The target was the sigma subunit of an AP complex from rosids: MIHFVLLISRQGKVRLTKWYSPYSQKERTKVLRELSGVILTRGPKLCNFVEWRGYKVVYKRYASLYFCMCIDQDDNELEVLEIIHHYVEILDRYFGSL

The starting binder was a nanobody: QVQLQESGGGLVQSGGSLRLSCAASRNDDGVFDVGWYRQAPGNQRELVASISIIGRINYVDSVKGRFTISRDIAENTVYLQMNSLNPEDTAVYYCKGAAFPDSRVRAYWGKGTQVTVSS

Backbone model:
Amino acid sequence: MIHFVLLISRQGKVRLTKWYSPYSQKERTKVLRELSGVILTRGPKLCNFVEWRGYKVVYKRYASLYFCMCIDQDDNELEVLEIIHHYVEILDRYFGSL
Amino acid sequence: QVQLQESGGGLVQSGGSLRLSCAASRNDDGVFDVGWYRQAPGNQRELVASISIIGRINYVDSVKGRFTISRDIAENTVYLQMNSLNPEDTAVYYCKGAAFPDSRVRAYWGKGTQVTVSS
């Protein structure tokens, strides 16, 4: 299950969130702070997922944005990377009439 | 609010080269899709070149082989290298970008930079 989707910039600014599991406002704020710190400090050669709070957070950078999806430990991170890429292609198509 | 700034325009002789830059305002690194457009007097603004969030590049046929679009992610800047310029390339050149200024995706235009190619 995807618990949430997060878009953050290289500077740590949150650009978009989508919450699929119930999180209080306080929990959302804490998640965003912790996860931004974990993802943005990772080196470029590390794999595209990290264990966090018993979950798996899958991420990929496109241009200046990090696309992140939080999933269960037993979910397939490679399938989620494909979902992230597809999501990015949908965004690209939606604004392709620029 | 996101602001895009074009630079590098000017007057150049036919056969010359110019390099345009499109930069987001200093603290805005959320711009991901960028297109270069141009508008000659009396015409509609037309797409010239684009680079997408996944790095897909497109050119209008009239500039293929002469113009090259590129992105510098570290500088948050998109360039348009224009070679073999001819008078028909004379126009105001605008960059257009897609960005997340808040939780919504929005498109933004720069103010434009004049390119004039003399014969």

The site brought together the target's strand residues Leu7, Ser9, Arg15, Leu16, Thr17, Tyr62, Leu65 and Phe67, neighbouring loops including Gln11, Lys13, Ala63 and Ser64, and a helix running through Val88 to Gly96, with Leu98 just beyond. Numbering is sequential along each chain, rather than by an antibody scheme. Nothing was measured: all structures and outcomes here came from a predictive model. Each candidate was built on the best design so far, the incumbent, and compared with it.

The first candidate combined Ile53Lys in CDR2 with Val105Ile in CDR3. Ile53 had packed against the target's Tyr62, Phe67, Val88 and Asp92, and Val105 against its Phe95. This binder was predicted to underperform the incumbent, and had no reliable docked position. A charge in that largely hydrophobic patch was plausibly costly, though neither substitution was tested alone.

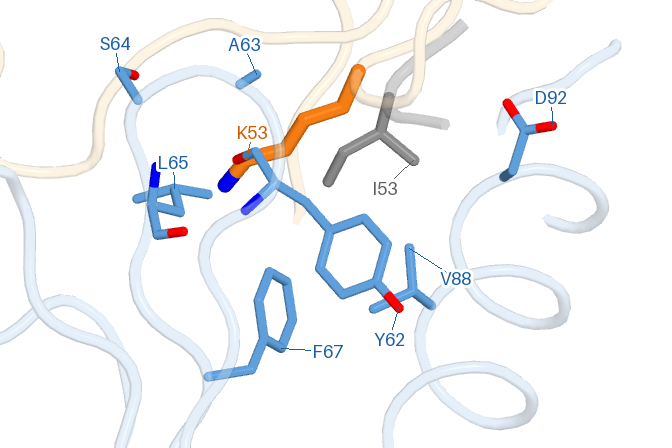
Ile53Lys laid onto the earlier design's pose near the target's Tyr62, Phe67, Val88 and Asp92, with the old side chain gray, the new one orange and target residues blue. Here and below, any dashes link polar atoms that lie close in one sampled model; the text counts only contacts that most of the models share.

Next came Phe32Tyr in CDR1 and Phe100Met in CDR3. Both phenylalanines touched the target's Leu65, and Phe100 also reached Leu7, Arg15 and Leu16. The pair seemed inconsequential for predicted binding, and the incumbent stayed. Tyr32 still met Leu65, while Met100 kept Leu7 and a backbone hydrogen bond to Arg15. Large, mostly nonpolar replacements were apparently tolerated.

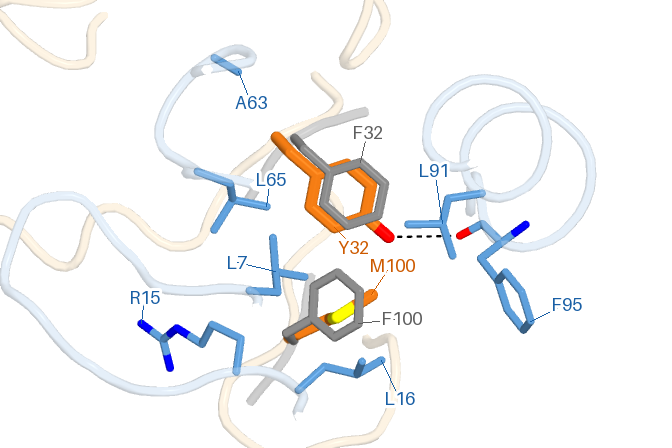
Phe32Tyr and Phe100Met with the target's Leu7, Arg15, Leu16 and Leu65.

Lys96Ile and Asp102Asn altered CDR3, where Lys96 lay against the target's Leu98 and Asp102 grazed its Arg15. In this variant the modelled hold on the target was weaker. The binder found no dependable pose, leaving it unclear which lost charge, if either, mattered.

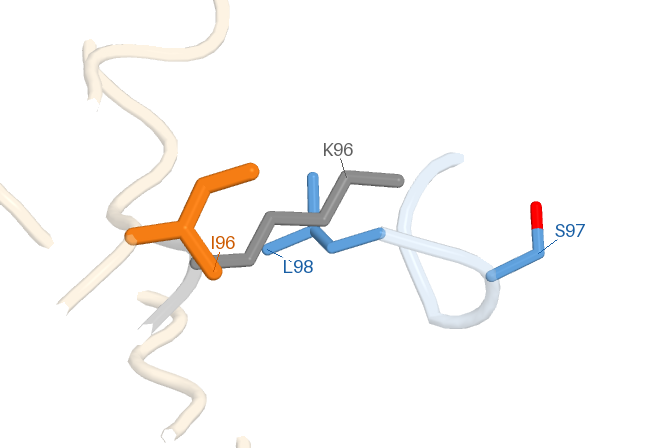
Lys96Ile beside the target's Ser97 and Leu98.

Asp29Met replaced a CDR1 residue salt-bridged to the target's Arg15, and Phe100Val shortened the side chain lying across Leu7, Arg15, Leu16 and Leu65. Predicted binding after these substitutions was weaker, with no trustworthy placement. Losing the carboxylate or the reach of the ring could each have been responsible.

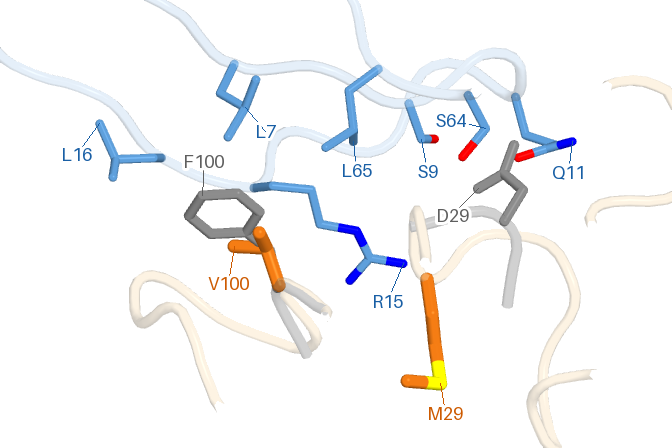
Asp29Met and Phe100Val with the target's Leu7, Ser9, Arg15, Leu16 and Leu65.

Another candidate paired Ile54Leu in CDR2 with Ala98Thr in CDR3, whose original residues touched the target's Tyr62 and Phe95 respectively. It was predicted to match the incumbent and was not kept. Leu54 extended its contacts to Val88, Glu89 and Asp92, but Thr98 lost Phe95, so a gain and a loss may have cancelled.

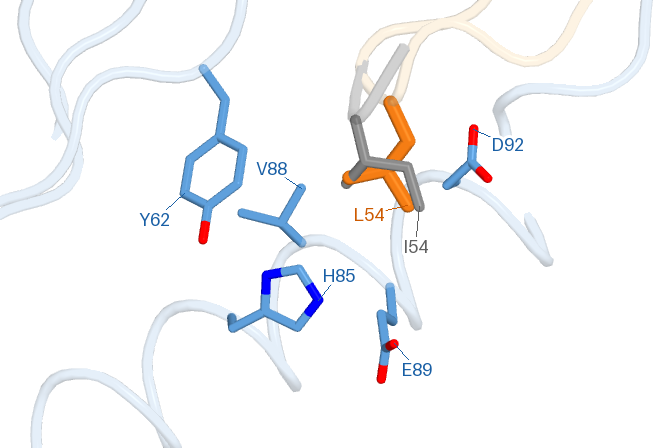
Ile54Leu with the target's Tyr62, Val88, Glu89 and Asp92.

Pro101Val changed a CDR3 residue that only brushed the target's Arg15. It appeared favorable to predicted binding, and this candidate became the incumbent. Val101 itself made no lasting contact, but the binder's Ser103 now formed a backbone-to-backbone hydrogen bond with Arg15 and packed against Leu16. The binder's Asp33 also lost an unfavorable approach to the target's Asp92, while Lys96 let go of Leu98. Removing the proline probably freed the loop to settle along the strand.

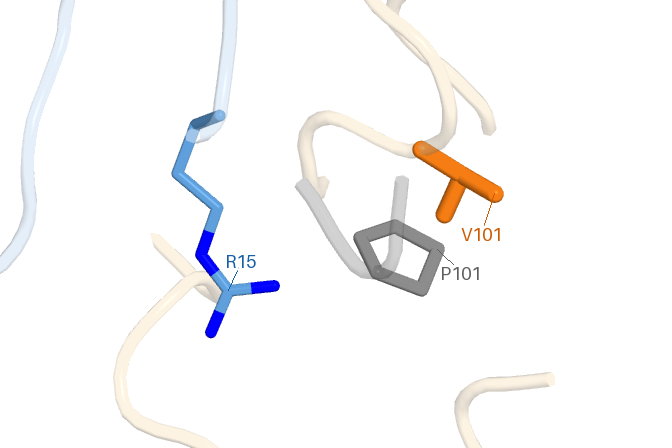
Pro101Val near the target's Arg15.

Gly30Tyr added a ring in CDR1, where the glycine had scarcely touched the target's Arg15 and Leu65. The variant's computed hold was weaker. Tyr30 did pack against Ala63, Ser64 and Leu65, but the adjacent Asp29 lost hydrogen bonds to the target's Ser9, Arg10 and Gln11, and Asp33 again approached Asp92. The extra packing seemed to come at the cost of a well-seated loop.

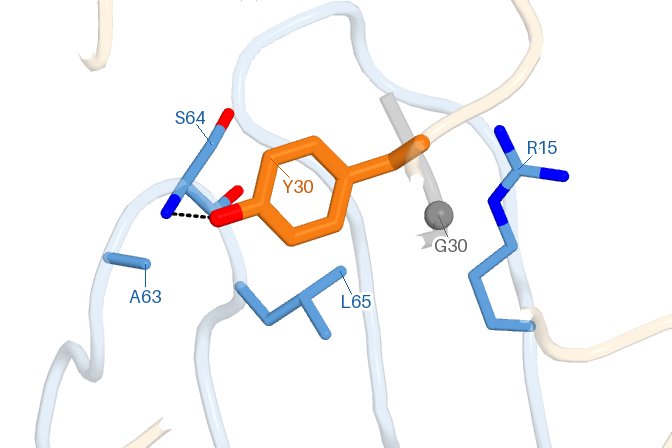
Gly30Tyr with the target's Arg15, Ala63, Ser64 and Leu65.

Asp29Gln was tried alone. In the incumbent, Asp29 hydrogen-bonded to the target's Ser9 and the backbone of Arg10 and Gln11, contacted Ser64 and formed a salt bridge with Arg15. Predicted binding afterwards was much weaker, and the binder could not be placed with confidence. A longer, neutral side chain presumably could not reproduce that compact polar network.

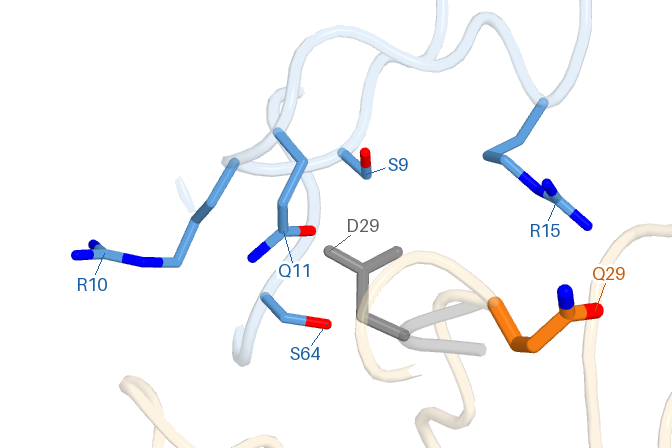
Asp29Gln with the target's Ser9, Arg10, Gln11, Arg15 and Ser64.

Asp28Ser in CDR1 came with Ser103Ala in CDR3. Asp28 had a salt bridge to the target's Arg15, and Ser103 lay against Leu16, bonded backbone to backbone with Arg15. This binder was expected to underperform the incumbent. Both new residues merely skimmed Arg15, so either lost attachment could explain the decline.

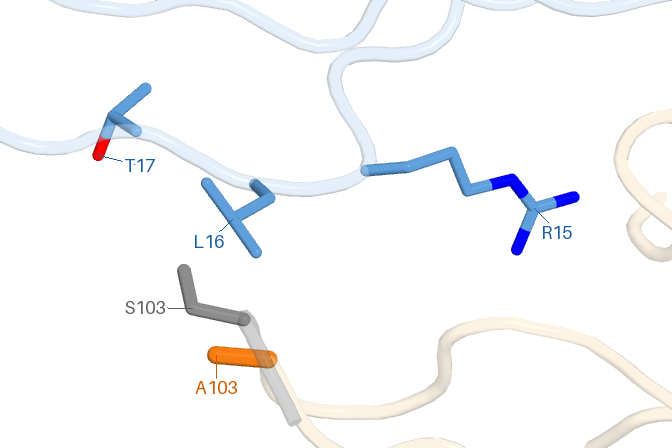
Ser103Ala with the target's Arg15, Leu16 and Thr17.

Asp29Asn kept the size of the residue bonded to the target's Ser9, Arg10, Gln11 and Arg15 but removed its charge. It seemed unfavorable to modelled binding. Asn29 was left with only a backbone hydrogen bond to Arg15. Taken with the glutamine result, this suggested that the site needed the carboxylate, whose oxygens both accept hydrogen bonds, and that shape alone was insufficient.

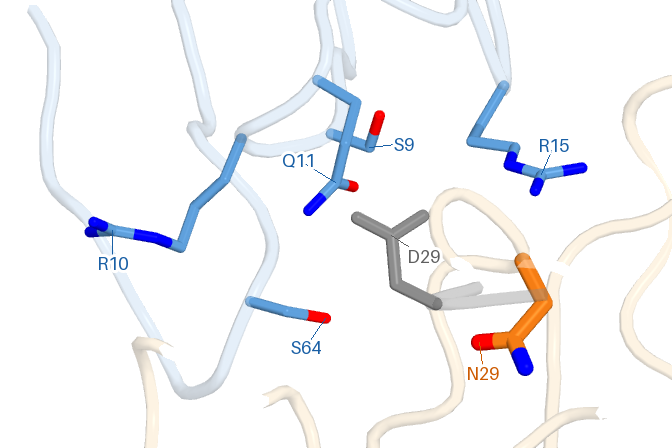
Asp29Asn with the target's Ser9, Arg10, Gln11, Arg15 and Ser64.

Gly30Tyr returned alongside Ser50Trp in CDR2. Gly30 lightly touched the target's Arg15 and Leu65, while Ser50 had no consistent partner. The predicted hold of this variant was much weaker, and no credible pose emerged. Since the tyrosine alone had done less harm, the bulky tryptophan probably added to the trouble.

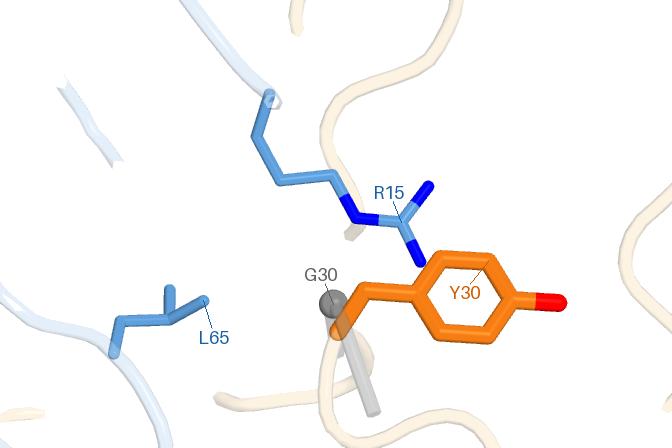
Gly30Tyr near the target's Arg15 and Leu65.

Ala99Thr and Val105Pro both fell in CDR3, where Ala99 had no stable contact and Val105 rested on the target's Tyr94. Computed binding after these substitutions was much stronger, making this the new incumbent. Thr99 packed against Arg15, and Pro105 against both Tyr94 and Phe95. In CDR1, Phe32 reached Leu7, Gly30 bonded through its backbone to Ser64, and Asp29 exchanged its Arg15 salt bridge for a backbone hydrogen bond. Proline may have stiffened the loop against the aromatic rings while threonine braced it on the strand, but their contributions could not be separated.

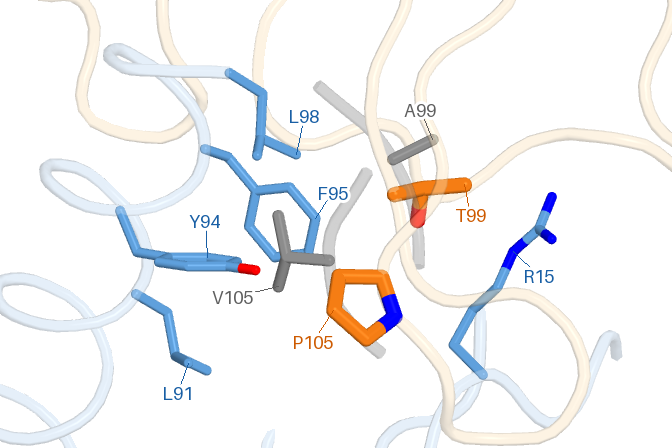
Ala99Thr and Val105Pro with the target's Arg15, Tyr94 and Phe95.

Ser103Thr added a methyl group to a residue that now touched the target's Leu16 and hydrogen-bonded to the backbone of Arg15 and Thr17. The binder carrying it fell short of the incumbent in the prediction. Thr103 made only glancing contact with Arg15 and Leu16, and Thr99 lost Arg15. As alanine had also lost the strand contacts, the position seemed to need a hydroxyl without branching.

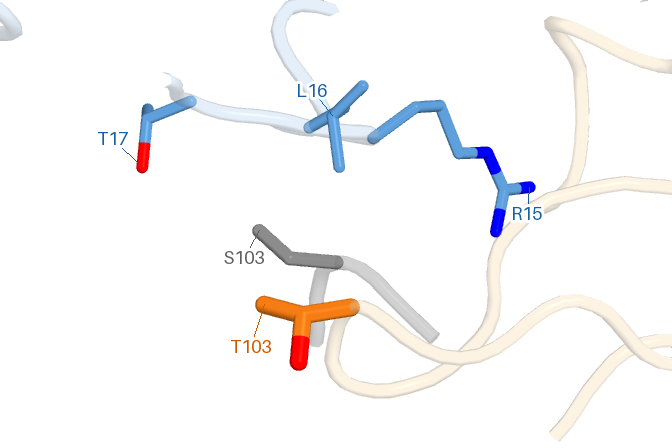
Ser103Thr with the target's Arg15, Leu16 and Thr17.

Ile54Leu was then paired with Asn27Lys in CDR1. Ile54 at this stage packed against the target's Asp92, and Asn27 grazed Gln11 and Lys13. The combination appeared favorable to predicted binding and took over as incumbent. Leu54 again spanned Tyr62, Val88, Glu89 and Asp92, while Lys27 stayed peripheral and Asp28 traded its Arg15 salt bridge for a backbone hydrogen bond. Leucine's broader packing was a plausible cause, though it was never isolated and its earlier pairing had brought no gain.

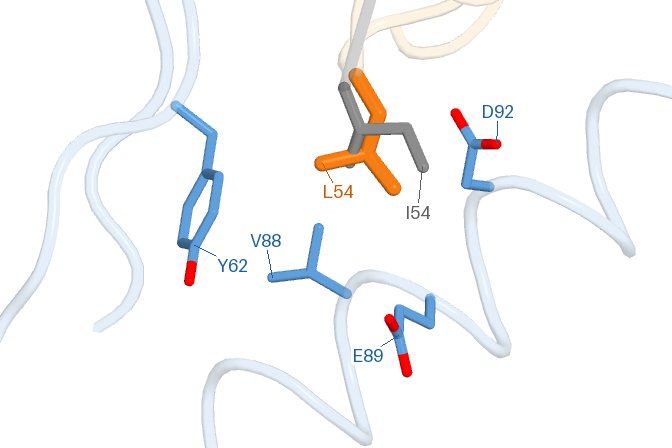
Ile54Leu with the target's Tyr62, Val88, Glu89 and Asp92.

Phe32Leu was combined with Arg56Ala in CDR2. Phe32 by now sat among the target's Leu7, Leu65, Phe67, Leu91 and Phe95, and Arg56 formed a salt bridge with Asp92. This variant's modelled hold was much weaker. Leu32 retained only Leu65 and Phe95, Ala56 had no steady partner, and Asp29 lost its hydrogen bonds to Ser9 and Gln11. An underfilled pocket and a missing salt bridge were both plausible causes.

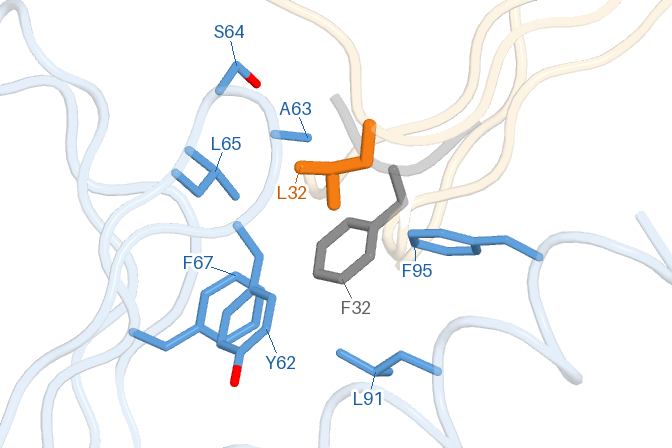
Phe32Leu with the target's Leu65, Phe67, Leu91 and Phe95.

Arg106Tyr replaced a CDR3 residue in marginal contact with the target's Phe95 and Leu98. Predicted binding after it was much weaker. Tyr106 still only brushed Phe95, so the local contacts did not explain the result. Elsewhere Asp28 lost its salt bridge to Lys13, Thr99 left Arg15 and Asp33 neared Asp92, hinting that the arginine had supported the binding arrangement indirectly.

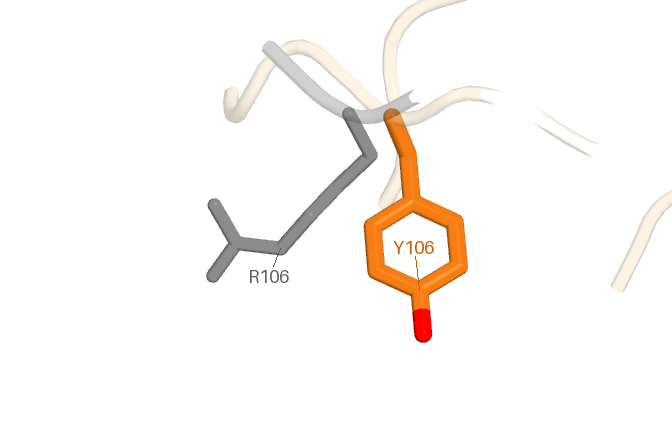
Arg106Tyr, with no target residue close enough to be drawn.

The best design, predicted to bind much more strongly than the start and with a confidently modelled interface, carried Asn27Lys, Ile54Leu, Ala99Thr, Pro101Val and Val105Pro: QVQLQESGGGLVQSGGSLRLSCAASRKDDGVFDVGWYRQAPGNQRELVASISILGRINYVDSVKGRFTISRDIAENTVYLQMNSLNPEDTAVYYCKGATFVDSRPRAYWGKGTQVTVSS

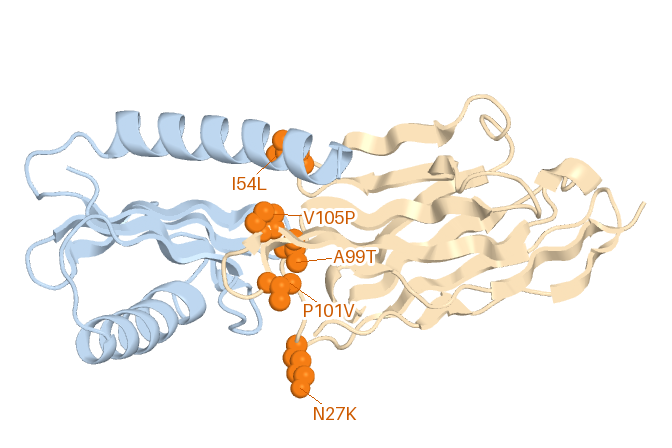
The whole final complex, with the target pale blue, the binder pale orange and side chains that differ from the start as orange spheres.

The predictions favored large hydrophobic side chains at binder positions 32 and 100, covering the target's surface around Leu7, Leu91 and Phe95, with Ile53 and Leu54 against Tyr62 and the helix, and Pro105 on Tyr94 and Phe95. Around these they favored precise polar contacts: Asp29 at Ser9 and Gln11, Asp28 at Lys13, Arg56 at Asp92, and an unbranched Ser103 along Arg15 to Thr17, with Thr99 nearby and valine rather than proline at 101. They argued against neutralizing Asp29, adding bulk at Gly30, branching at 103 or exchanging Arg106 for tyrosine. Less certainly, since these substitutions came in pairs, they discouraged smaller branched residues at 32 and 100, removal of Arg56, lysine at 53, isoleucine at 96 and tryptophan at 50.